Researcher: The target is the CheY-P phosphatase CheC from Jeotgalibaca.

Target sequence: MSNNFSESEIDLLKEMINVGGGNVATSISEIFGKRVHMNVPFINQFTYEQVFQTVMPAEKFVKAVQIQVVGDLEGQFLFILDESGISRLDQAYKEILKKDKKLANSAVTELANILVNQFLNAIIQLFDLSAQSLVPILAEDMFGSLLSSAYLEEFQYDDLVWIFKNEFWIEEQKWESALYFVPHSGNLEKLITEINF

Starting minibinder sequence: GPTPEQMKQKLLRLLAQVIAEAQGHAQKAKALKAAGEDASQLQDLLEKQLPNIVEGAEYLIQLFADNGYITEEQAKEILADFVKKLAEKTQ

Modeller: All structures and binding outcomes here are computed predictions, not measurements.

Researcher: Is the binder's Q17->H variant predicted to bind more strongly than the starting design?

Modeller: No, it appears to bind more weakly. Q17, in the binder's first helix, only grazes target N121 and Q125. With histidine there, the binder has no reliable placement, and such light original contacts leave the cause unclear. The start remains the current lead.

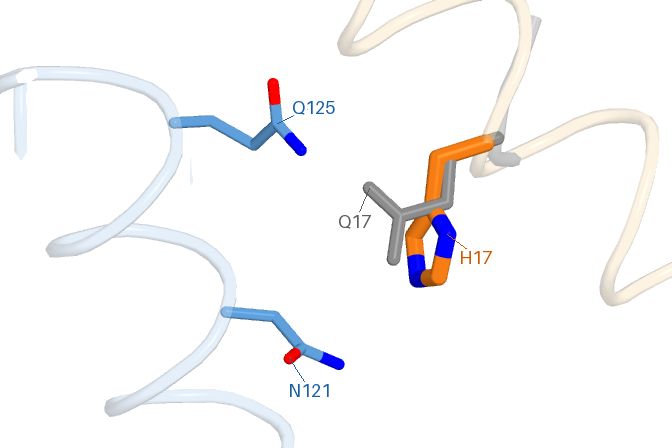
Binder swap Q17->H, with the old side chain in gray, the new one in orange, and target N121 and Q125 in blue. Throughout, dashed lines are the polar contacts of just the one model drawn; only those that persist from model to model count as bonds in the text.

Researcher: Does F64->G disrupt the binder's association with the target?

Modeller: Yes, predicted association is severely disrupted. F64, in the binder's second helix, rests against target L12, and the variant cannot be placed with confidence. Glycine probably forfeits that hydrophobic contact and may also loosen the helix.

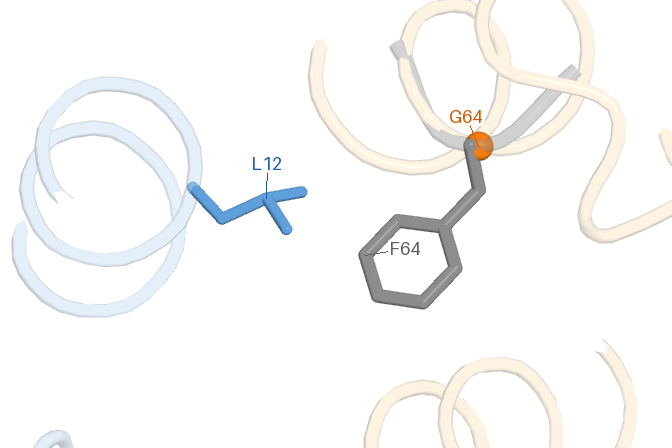
F64->G near target L12, with the variant laid onto the earlier design's pose.

Researcher: True or false: V18->Y + E21->R + K48->E and the current lead bind about equally?

Modeller: False; the variant is predicted to bind far worse. In the lead's first helix, V18 lies against target V19 and E21 against target N23. In its second, K48 sits near the like-charged target R35. The variant's pose is uncertain. Tyrosine may be too large for valine's space, but the three effects cannot be separated.

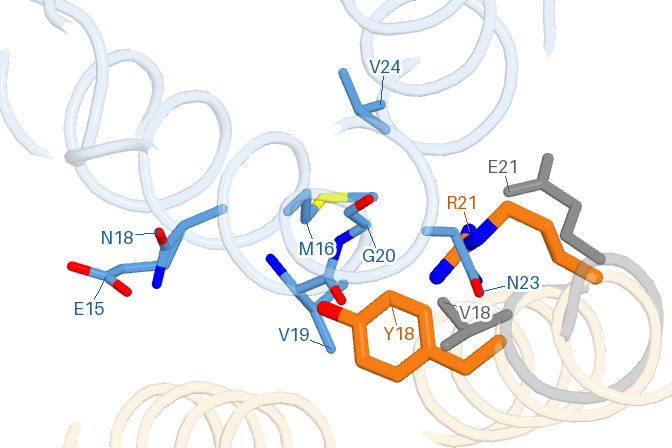
V18->Y and E21->R overlaid on the earlier pose, with target residues including V19, G20 and N23.

Researcher: How's binding affected by L42->H?

Modeller: It isn't, really, in the prediction. L42, in the binder's second helix, skims target T26 and E30. Histidine makes fuller contact with E30, while binder K10 stops packing against target L126. These changes may be minor or may offset each other. The lead keeps leucine.

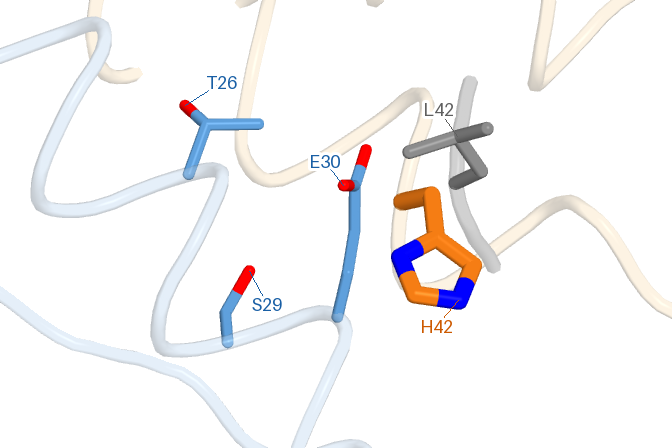
L42->H beside target T26, S29 and E30.

Researcher: Does R13->A compromise binding relative to the current lead?

Modeller: No, it is predicted to match it. Alanine removes a salt bridge from the first helix to target D128 and makes no lasting contact itself. Binder K10 also loses its bridge to D128, but gains a hydrogen bond to the backbone of target Q125. These charge pairs seem dispensable, perhaps because water competes for them. The lead is unchanged.

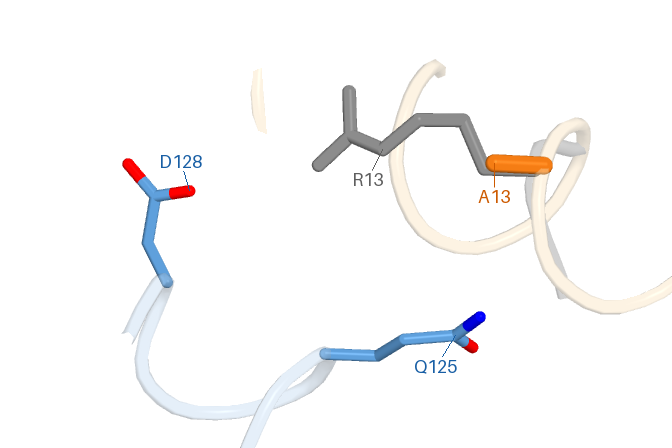
R13->A with target Q125 and D128.

Researcher: Is M7->F + V18->F + E21->Y predicted to bind more strongly?

Modeller: No, it appears to bind far more weakly. All three sit in the binder's first helix, where M7 brushes target L12 and L126, V18 meets target V19, and E21 meets target N23. No dependable pose emerges with the aromatic rings. Crowding is plausible, though no single swap can be blamed.

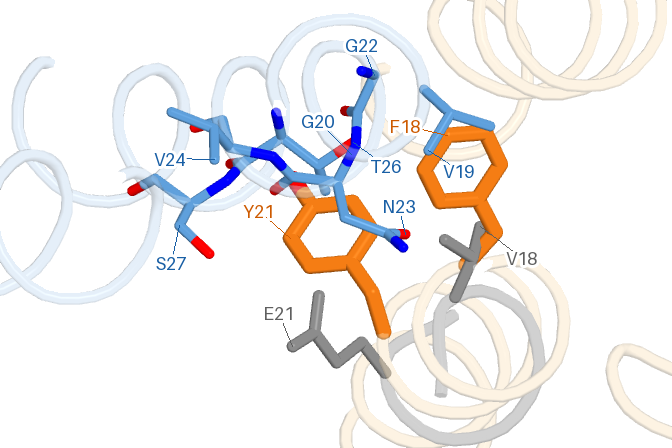
V18->F and E21->Y superimposed on the earlier pose, with target residues including V19, G20, N23 and S27.

Researcher: Does H25->T disrupt association?

Modeller: Yes, modelled association suffers greatly. H25, in the binder's first helix, nestles against target N23, T26 and S27, hydrogen bonding to S27 and the backbone of N23. The variant's placement is uncertain. Threonine is probably too short to reproduce the ring's combination of packing and polar bonds.

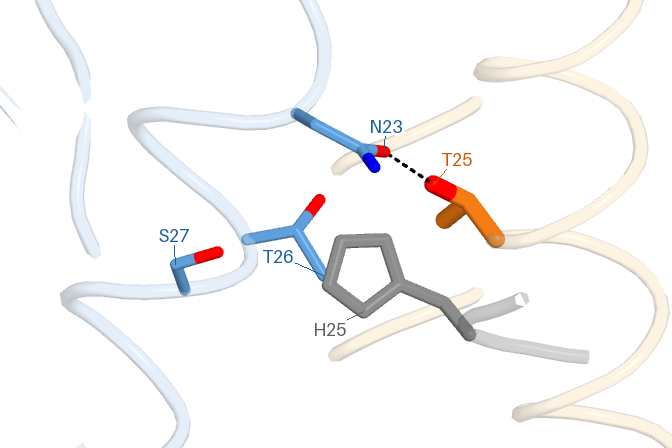
H25->T facing target N23, T26 and S27.

Researcher: True or false: K48->F and the current lead bind about equally?

Modeller: False; the variant is predicted to bind better and becomes the current lead. Lysine puts a positive charge beside target R35, whereas phenylalanine lies against that arginine. Trading repulsion for a ring suited to arginine's flat, charged group probably explains the gain. Other contacts shift too: binder Q49 gains contact with target T26, for example, and binder H25 loses its hydrogen bond to target S27.

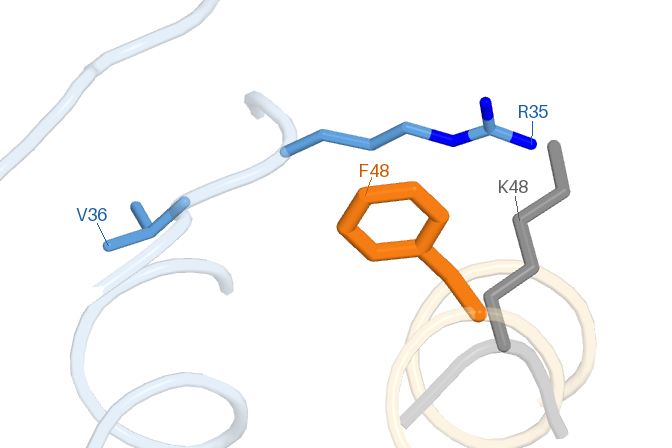
K48->F next to target R35 and V36.

Researcher: How's binding affected by Q49->L?

Modeller: Negatively, by a large predicted margin. Q49, in the binder's second helix, touches target T26 and hydrogen bonds to the backbone of target V36. Leucine keeps the T26 contact but cannot make that bond, and the salt bridge between binder D44 and target R35 also goes. This target strand seems to need a polar partner.

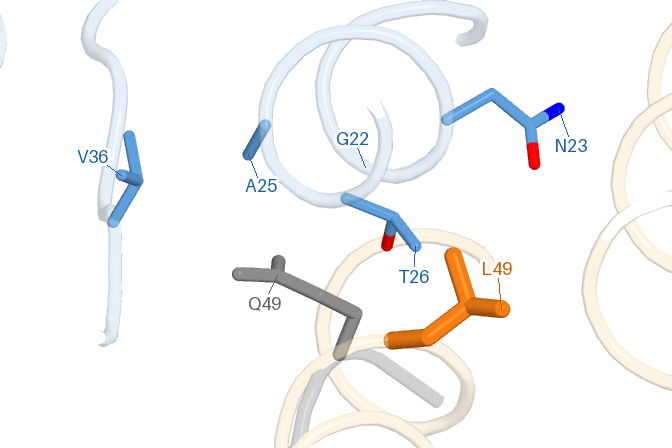
Q49->L among target G22, N23, A25, T26 and V36.

Researcher: Does V18->L + E21->T + D44->E compromise binding relative to the current lead?

Modeller: Yes, it badly compromises predicted binding. In the lead, these binder positions meet target V19, N23 and R35 respectively; the variant has no trustworthy pose. Every variant so far that enlarges binder V18 fares far worse, suggesting a tight fit, but each also changes E21 and a third binder residue.

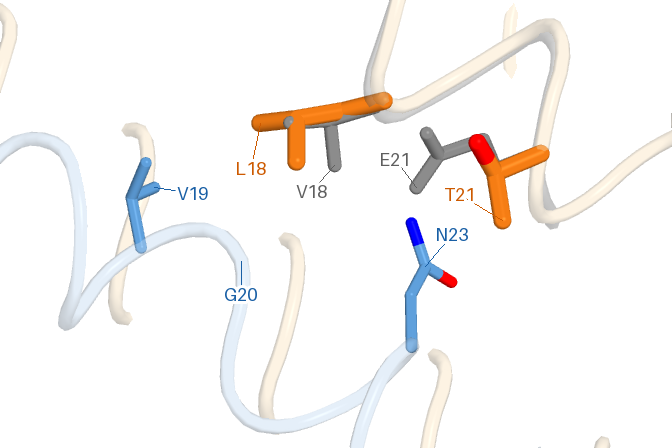
V18->L and E21->T with target V19, G20 and N23.

Researcher: Is Q17->K predicted to bind more strongly?

Modeller: No, it appears to bind more weakly. Lysine, like glutamine, only brushes target N121 and Q125, so the contacts don't explain the drop. Since histidine also loses ground here, glutamine's neutral amide may suit the neighbouring target amides better.

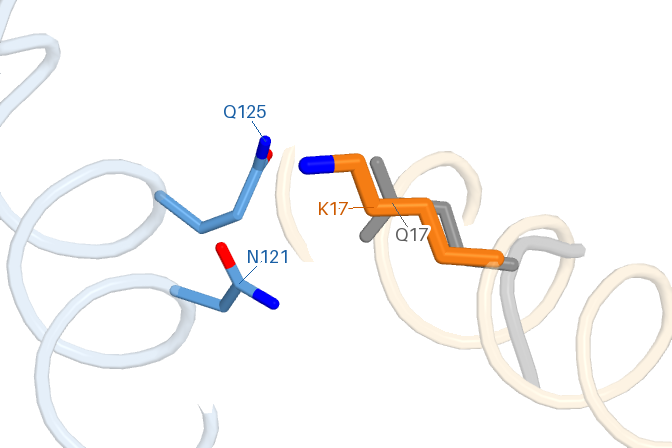
Q17->K near target N121 and Q125.

Researcher: Does E21->D + F48->L + I61->A disrupt association?

Modeller: Yes, association is predicted to weaken. Binder D21 still meets target N23, and binder L48 still meets target R35. Position 61, in the binder's second helix, has no consistent target contact either way. Binder K10 and H25 gain contacts, but binder D44 loses its bridge to R35, and binder Q49 its contact with target T26. Leucine may support the arginine less well than a ring, or alanine may weaken the binder's fold; neither effect is isolated.

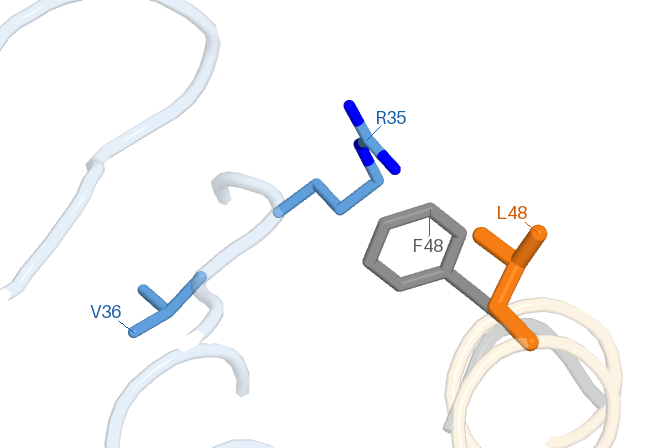
F48->L beside target R35 and V36.

Researcher: True or false: Y59->R and the current lead bind about equally?

Modeller: False; the variant is expected to bind better. Y59, in the binder's second helix, hardly reaches target E15. Arginine lies along that glutamate and forms a salt bridge, the likely source of the gain. Binder L45 also picks up contact with target K34, and binder N67 a hydrogen bond to target S8. The current lead now carries K48->F + Y59->R.

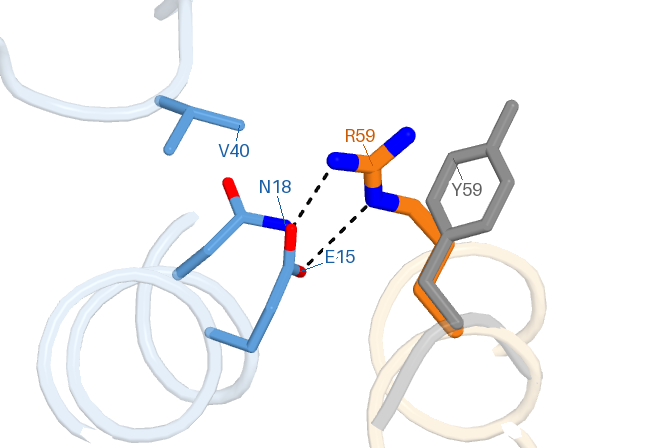
Y59->R with target E15, N18 and V40.

Researcher: How's binding affected by E21->A?

Modeller: It isn't, really; predicted binding is comparable, and the lead keeps glutamate. Alanine still touches target N23 but gives up glutamate's hydrogen bond to it, so that bond seems to add little. This points more suspicion at binder position 18 in the earlier combinations, although tolerating alanine doesn't mean tolerating arginine, tyrosine or threonine.

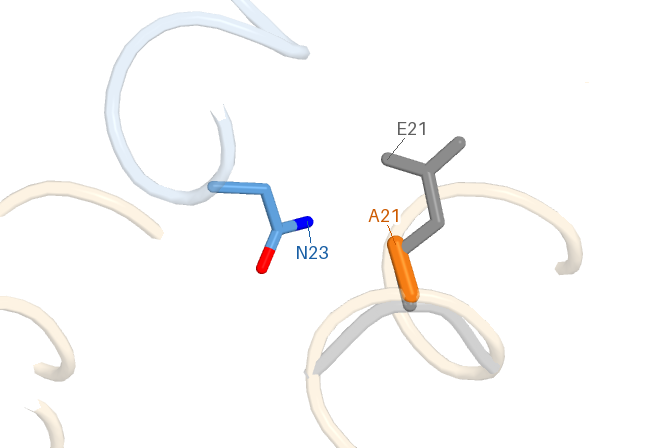
E21->A next to target N23.

Researcher: Does K10->L + L45->A + N67->R compromise binding relative to the current lead?

Modeller: No, it's a predicted improvement, and all three swaps are kept. In the binder's first helix, K10 bridges to target D128 and hydrogen bonds to the backbone of target Q125 and L126. Leucine trades those bonds for packing against Q125, which binder L14 now touches too, while leaving target V19. In the second helix, L45 contacts target S29, K34 and R35, whereas alanine only skims target T26 and S29. Binder R67 keeps asparagine's hydrogen bond to target S8, adding packing and a bond to its backbone. The new contacts may outweigh the losses, but no swap can take the credit alone.

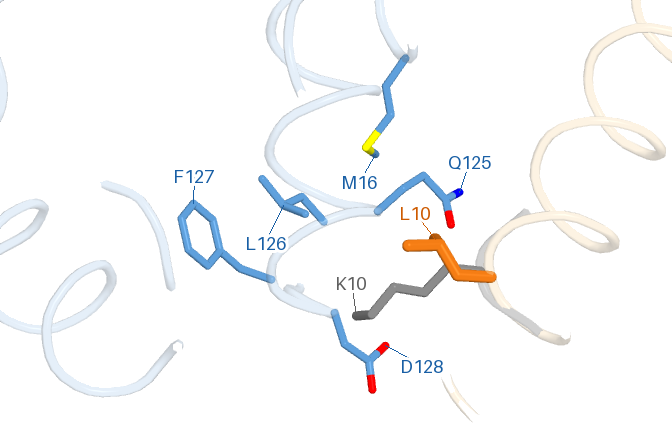
K10->L among target M16, Q125, L126, F127 and D128.

Researcher: Which design is best overall?

Modeller: The one carrying K10->L + L45->A + K48->F + Y59->R + N67->R. It is predicted to bind far better than the start, with a confidently modelled interface.

Final sequence: GPTPEQMKQLLLRLLAQVIAEAQGHAQKAKALKAAGEDASQLQDALEFQLPNIVEGAERLIQLFADRGYITEEQAKEILADFVKKLAEKTQ

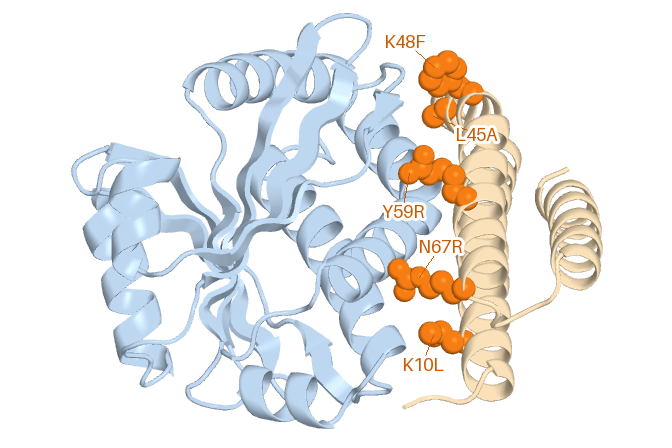
The whole final complex, with the target in pale blue, the binder in pale orange and side chains that differ from the start as orange spheres.

Researcher: What does this target want from a binder?

Modeller: The predictions favor two helices that combine hydrophobic packing with well-placed hydrogen bonds. The clearest anchors on the binder are H25, a polar ring against target N23, T26 and S27; Q49, an amide reaching the backbone of target V36; and F64, a large hydrophobe on target L12. Binder L14, V18, L60 and L63 extend the nonpolar cover over target L12, M16 and V19.

They also favor an aromatic ring at binder position 48 beside target R35, arginine at binder position 59 opposite target E15, and glutamine at binder position 17, which hydrogen bonds to target N121 and Q125 in the final model. Binder L10, A45 and R67 are supported only as a set, while positions 13 and 21 tolerate alanine and 42 tolerates histidine.

They argue against shrinking binder H25 or F64, replacing binder Q49 with a hydrophobe, putting lysine beside target R35 and, less certainly, adding bulk at binder V18.